# A Minibinder Against a DcrB-Related Protein

A tyrosine on one strand of the DcrB-related protein from Dermacoccaceae was the landmark of the site, offering both an aromatic ring and a hydrogen-bonding hydroxyl. A 70-residue minibinder laid its third helix beside it, across the target's strands, while its second helix approached a nearby loop.

Target sequence: MTKPSGWSKASVPNAQISLAIKADAQTDGVFTNLNVTSAPAASGQDVSAYTSAGATQMRQQGATVTPVADRKIGGEDAKGYLVERTYSGAKLAQTQYFVQKGSTVYIATMTSAASQKANADSTMNSILGSWTWTK

Starting binder: MPPATKEEREEFFKQIDEFLKKLKKRNAKGFIKAIEEIKEEGEKAENIKELKEELGYYQILFDANWFVLQ

Co-folded model of the target and the binder:
């Protein structure tokens, strides 16, 4: 995939994080960044179930979680939500999308300062809109 | 870049120790190693601005993903 201008690959401390890229500088105290994690798909579960469970976990952390429009990622159906929270005094907006390919569930998370949500959405849509599996 | 104040350094290491406790409860070995490296670098550095930014990035990364990282 092609990184946005002014972004770099980030070091990742866990093998389940297959992609991590972030802006080189913070805006409003936050590095705008995208990461992709993966986990084995549970038998008898679908993307809707994974998304609902993720939303519950984010709410348990104290965040406000609202649905976002369904989309395609690499031709597969994806569901997601917007997470809004304050972190160390900074207001964050995080959009998470869940998509399954084969036996693996992928979670794509875009994070930015709330003030930068529109720019982050545009960047996330560009990356996920051109997504191909095996990259 | 000005050197970090005593108060800034104390808060930085407090946040590190609190995050390490959280990471150890979940046995997040890769995150533990990364944060211990930040701690070691902070012990040597006069300026901690970039280390604080890196710590914050890892904190956000972990909290967004911990429910799938076990």
């Amino acid at each position: 995939m092609t990184k946005p201008s002014g972004w770099s690959k980030a070091s990742v401390p866990n093998a389940q994080i297959s992609l991590a890229i972030k802006a080189d500088a913070q805006t409003d105290g936050v590095f705008t960044n995208l990461n992709v994690t993966s986990a084995p798909a549970a038998s008898g579960q679908d993307v809707s179930a994974y998304t609902s469970a993720g939303a519950t976990q984010m709410r348990q952390q104290g965040a406000t979680v609202t649905p976002v429009a369904d989309r395609k990622i690499g031709g597969e159906d994806a569901k997601g939500y917007l997470v809004e929270r304050t972190y160390s005094g900074a207001k964050l907006a995080q959009t998470q999308y869940f998509v399954q390919k084969g036996s693996t569930v992928y979670i794509a998370t875009m994070t930015s300062a709330a003030s930068q949500k529109a720019n982050a959405d545009s960047t996330m849509n560009s990356i996920l809109g051109s997504w191909t599996w095996t990259k | 870049m000005p050197p970090a104040t005593k108060e800034e350094r104390e808060e930085f290491f407090k946040q590190i120790d609190e995050f390490l406790k959280k990471l150890k409860k979940r046995n997040a070995k890769g995150f533990i190693k990364a944060i211990e490296e930040i701690k070691e670098e902070g012990e040597k550095a006069e300026n901690i601005k970039e280390l604080k930014e890196e710590l914050g990035y890892y904190q956000i990364l972990f909290d967004a993903n911990w429910f799938v990282l076990q």

That tyrosine was target Y87. Below, target residues are always labelled as such, and all others belong to the binder. Each mutant was made from, and compared with, the best design so far, called the current lead. Every structure and binding outcome came from prediction, and none was measured.

## The C-terminal turns of helix 3

In G30→A/A64→F, the original glycine grazed target P13, and the alanine formed a backbone hydrogen bond with target Q96. Predicted binding showed a large loss relative to the starting design, which remained the lead. The mutant could not be placed reliably on the target. A phenyl ring may have been too bulky for position 64, although the two mutations were not tested separately.

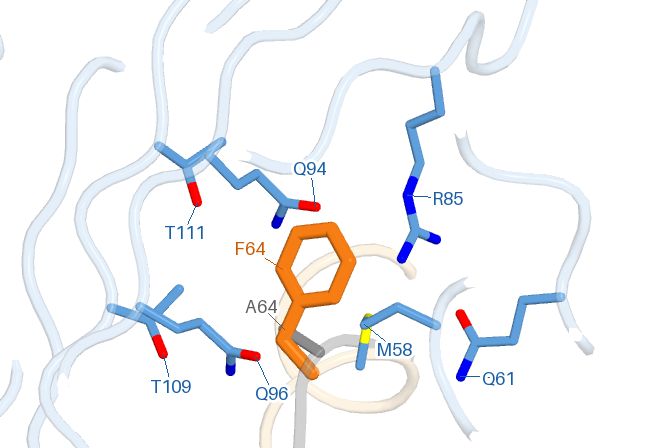
A64→F, laid onto the earlier design's pose near target M58, Q94, Q96 and T109, with the old side chain gray, the new one orange and target residues blue. Throughout, dashed lines are the polar contacts of just the one model drawn; the text counts only contacts that most of the models share.

V68→Y replaced a valine that rested against target I107 and made a backbone hydrogen bond with target Q16. The mutant was modelled as the stronger binder and became the current lead. Tyrosine kept both contacts and also reached target F98, while N65 and F67 gave up some packing. The larger ring probably covered this hydrophobic patch more fully.

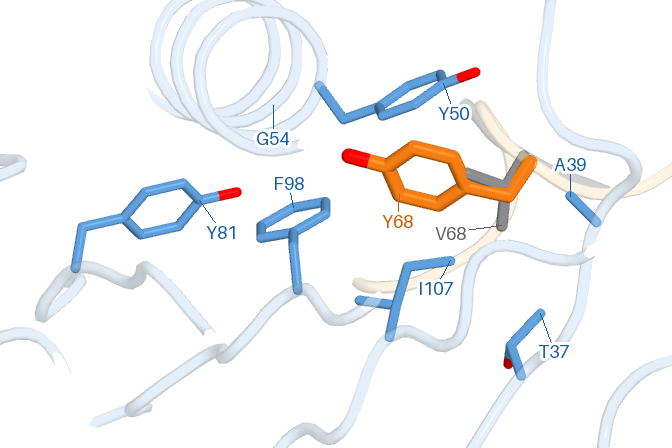
V68→Y among target T37, A39, F98 and I107.

Q59→E/W66→K altered a glutamine lying against target Y87 and a tryptophan lying against target Q57. According to the prediction, the mutant bound better than the current lead, and both mutations were carried forward. E59 hydrogen-bonded to target Y87 as well as touching it, whereas K66 only brushed target Q61. Binder Q15 also gained a hydrogen bond to target Y87, and D63 lost its bonds to target Q61 and Y87. A carboxylate is a good partner for a tyrosine hydroxyl, which may have helped, but either mutation could have supplied the gain.

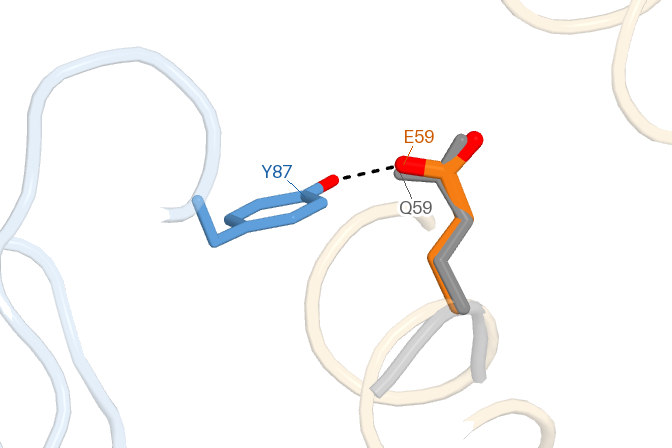
Q59→E beside target Y87.

## The strand-facing side of helix 3 and the tail

In E50→D/L61→F, the glutamate had no lasting target contact, while the leucine nestled among target P13, I17 and N35. The computed result was a loss of binding relative to the current lead. F61 retained target I17 and N35 but not P13, and L69 parted from target N14, though some contacts formed elsewhere. A rigid ring perhaps fitted less well than leucine, but an effect of D50 could not be excluded.

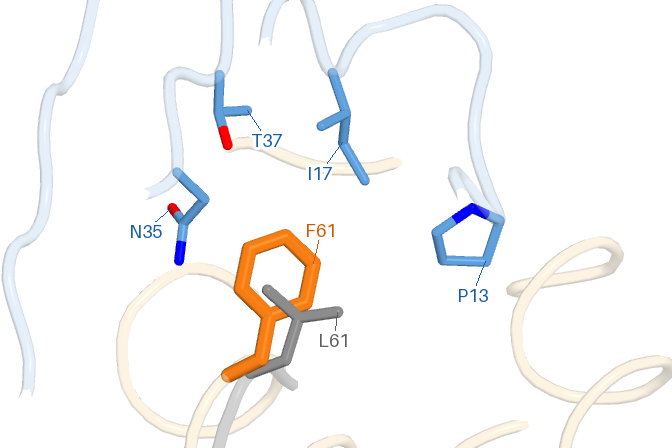
L61→F among target P13, I17, N35 and T37.

Q70→I changed the terminal residue, which touched target Q16 and formed a backbone hydrogen bond with it. The mutant was predicted to be neither appreciably stronger nor weaker, so Q70 stayed. Isoleucine preserved both interactions, as might be expected where a hydrogen bond uses the main chain rather than the side chain.

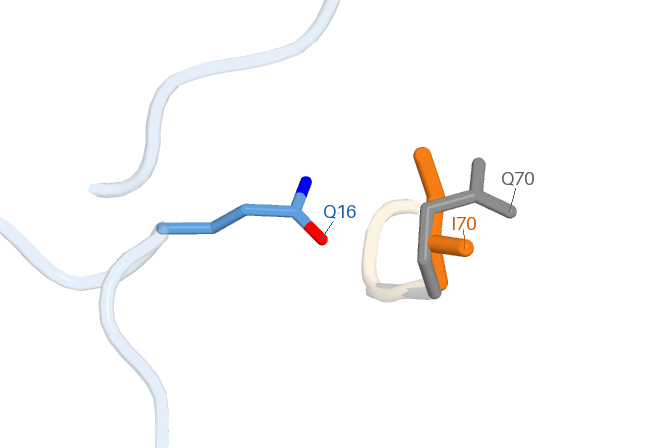
Q70→I beside target Q16.

E59→Y replaced the glutamate that touched and hydrogen-bonded to target Y87. In the prediction, this mutant bound worse than the current lead. The new ring still met target Y87, but the hydrogen bond disappeared, as did the one from Q15. Aromatic contact apparently did not compensate for the polar interactions.

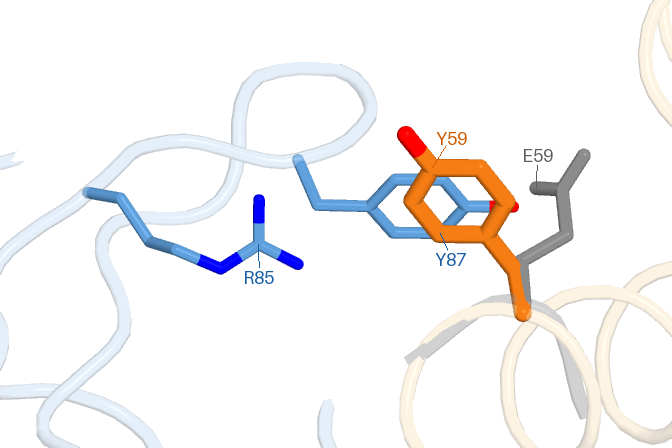
E59→Y near target R85 and Y87.

Y68→Q exchanged the tyrosine that covered target F98 and I107 and made a backbone hydrogen bond with target Q16. Modelled binding fell far below that of the current lead. Glutamine kept the backbone bond, added hydrogen bonds to target T37 and the backbone of target V105, and touched target T37, S38, A39 and I107. However, it no longer reached target F98, and N65 lost its bond to target T37. Since tyrosine also outperformed valine, a large ring probably mattered more than extra hydrogen bonds, which must repay the cost of removing water from polar groups.

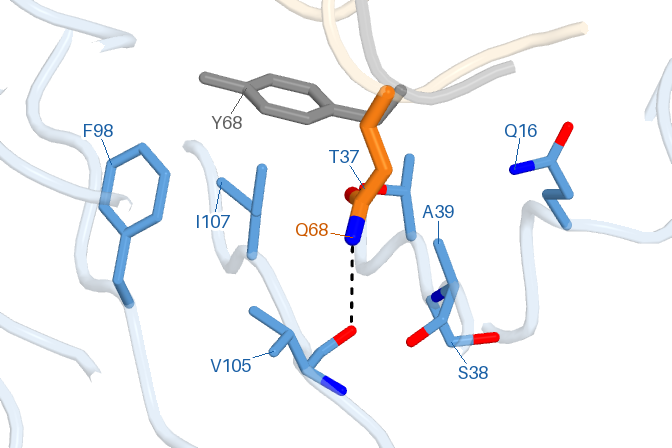
Y68→Q among target Q16, T37, F98, V105 and I107.

In I60→Y/A64→I, the original isoleucine sat against target Y87 and L92, and the alanine made its backbone hydrogen bond with target Q96. Built from the current lead, the mutant was predicted to be by far the weaker binder. No dependable bound arrangement emerged. Both mutants that enlarged A64 had behaved this way, suggesting little room there, although each carried another mutation.

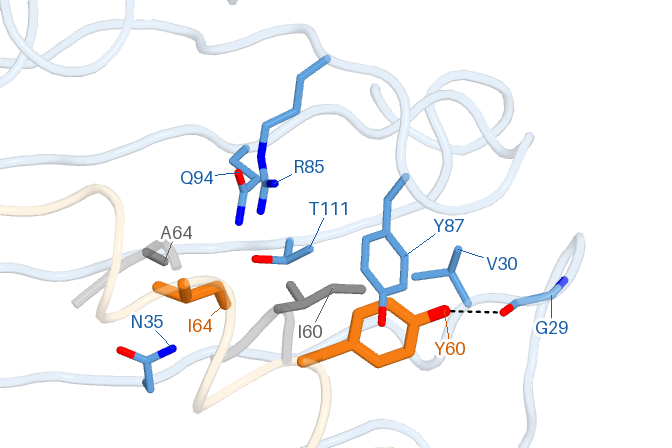
I60→Y/A64→I near target N35, R85, Y87, Q94 and T111.

## Helix 2 and the middle of helix 3

A34→I/G56→Q changed an alanine in helix 2 with no persistent target contact and a glycine in helix 3 that skimmed target Y87. The prediction had this mutant binding better than the current lead, and both mutations were kept. I34 settled against target S11 and P13, while Q56 hydrogen-bonded to target Q26 and the backbone of target G29. Y57, Y58 and L69 also gained contacts, though Q15 lost its bond to target Y87. The longer side chains plausibly bridged gaps to the target's loops, but their separate contributions were unknown.

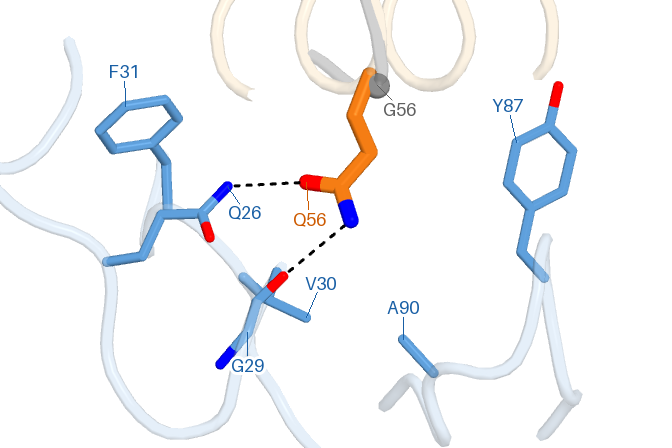
G56→Q near target Q26, G29, F31 and Y87.

In E54→F/Y58→M, the glutamate formed a salt bridge with target K22, and the tyrosine lay over target S11 and P13, hydrogen-bonding to the serine's backbone. The outcome was a large loss of predicted binding relative to the current lead. F54 touched target F31 instead, M58 made no consistent contact, and both F31 and I34 of the binder left target P13. Losing the charge pair, the tyrosine's hold on the loop, or both could account for the decline.

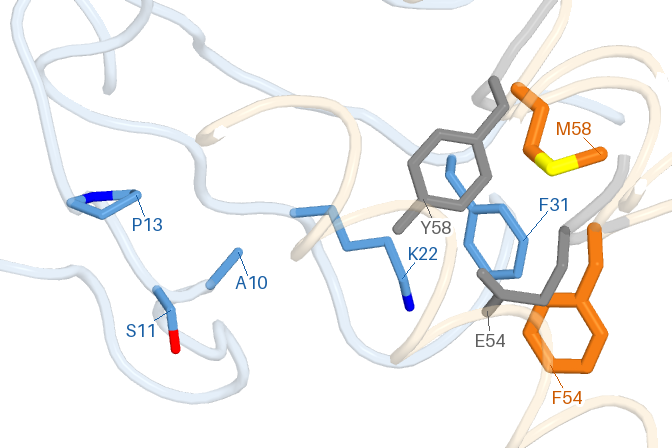
E54→F/Y58→M near target S11, P13, K22 and F31.

Q56→H/F67→Q replaced the glutamine bonded to target Q26 and G29 and a phenylalanine leaning on target Q57 and Q61 in a helix. The mutant was computed to be a weaker binder than the current lead. H56 kept only the bond to the backbone of target G29, and Q67 touched only target Q57. Each position had shed an interaction, so either might have been responsible.

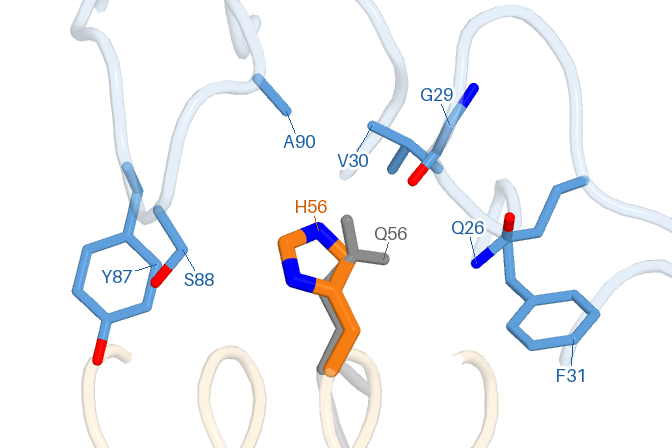
Q56→H near target Q26, G29, V30 and Y87.

## Around the target's proline loop

F31→Y added a hydroxyl to the helix 2 phenylalanine that rested on target P13. According to the prediction, the mutant bound far worse than the current lead. The ring still met the proline, while N65 lost its hydrogen bond to target T37 and L69 its contact with target N14. Burying a hydroxyl may have been costly, but the contacts did not explain so large an effect.

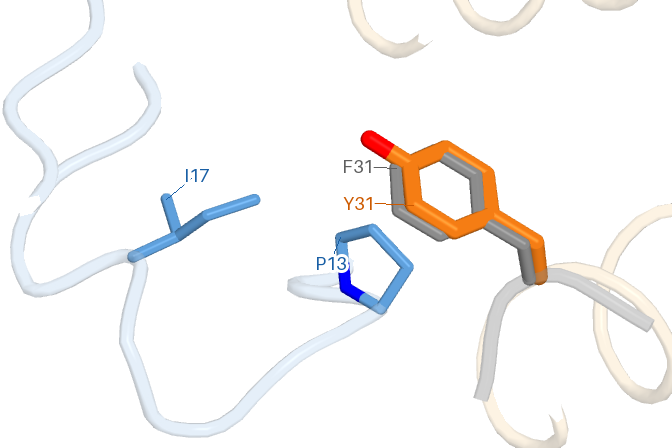
Binder F31→Y beside target P13 and I17.

F31→G/L61→A shortened two residues that shared target P13, the leucine also meeting target I17 and N35. Computed binding showed a steep loss against the current lead. G31 scarcely reached target P13, and A61 made only glancing contact with target N35. Together the truncations probably hollowed out a hydrophobic cluster joining both helices to the loop.

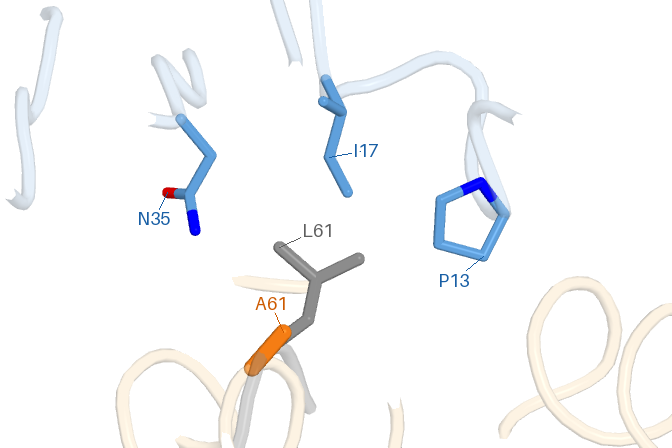
L61→A among target P13, I17 and N35.

In Y57→N/L69→V, the tyrosine lay among target A10, K22, F31 and N33, and the leucine lay along target N14, Q16 and I17. The mutant was modelled as a much weaker binder than the current lead. Its position on the target was too uncertain to assign contacts. Both replacements were smaller, so reduced packing at either site was a plausible cause.

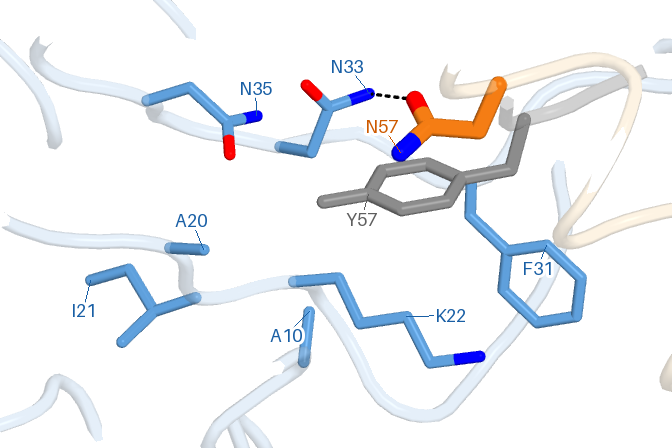
Y57→N near target A10, K22, F31 and N33.

Y57→W enlarged the same tyrosine, between target A10, K22, F31 and N33. By the prediction, this mutant bound worse than the current lead. Tryptophan traded target N33 for target A20 and kept the other neighbours. New hydrogen bonds formed to target S88, but I34, E59 and L61 each lost a packing contact. The wider ring may have nudged the binder out of its earlier fit.

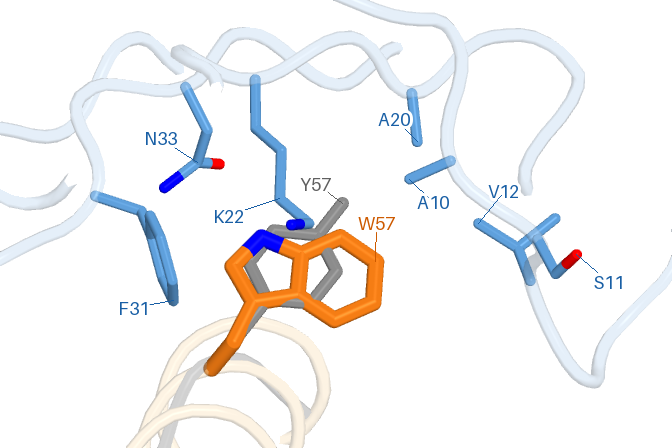
Y57→W among target A10, A20, K22, F31 and N33.

I34→S/L69→S replaced the isoleucine on target S11 and P13 and the leucine on target N14, Q16 and I17. The result was a large drop in predicted binding relative to the current lead. Both serines merely grazed the loop, and Y58, A64 and Y68 lost their hydrogen bonds to the target. Small polar side chains probably could not supply the packing that steadied these neighbours, although neither mutation was examined alone.

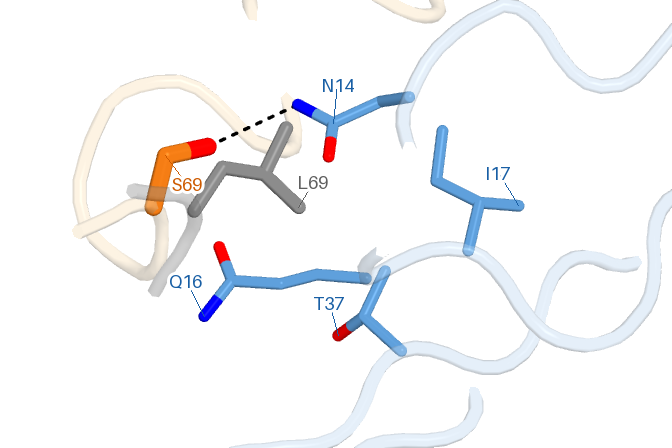
L69→S near target N14, Q16, I17 and T37.

## The whole interface

The best design combined V68→Y, Q59→E/W66→K and A34→I/G56→Q. It was predicted to bind far better than the starting design, and its interface was modelled with confidence.

Final binder: MPPATKEEREEFFKQIDEFLKKLKKRNAKGFIKIIEEIKEEGEKAENIKELKEELQYYEILFDANKFYLQ

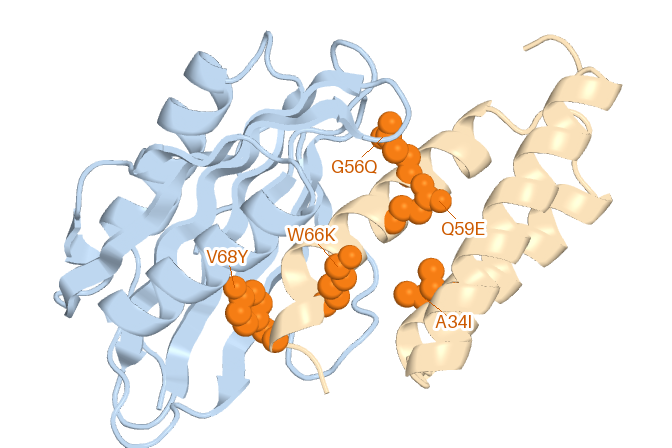
The final complex, with the target pale blue, the binder pale orange and side chains that differ from the start shown as orange spheres.

The predictions favored a binder that covered the target's strands with helix 3 and held its proline loop with nonpolar side chains. Single mutations gave the clearest preferences: tyrosine over valine or glutamine at 68, against target F98 and I107; tyrosine over tryptophan at 57; phenylalanine over tyrosine at 31; and glutamate over tyrosine at 59, although E59 no longer hydrogen-bonded to target Y87 in the final model.

Paired mutations suggested, less firmly, branched hydrophobic residues at 34, 60, 61 and 69, aromatic rings at 58 and 67, and a small residue at 64. Polar contacts completed the modelled interface: E54 with target K22, Q56 with target Q26 and G29, and, at positions never mutated, D63 with target R85 and N65 with target N35 and T37. Position 70 tolerated isoleucine. The predictions argued against adding bulk at 64, trimming the side chains along the proline loop, or trading the ring at 68 for extra hydrogen bonds.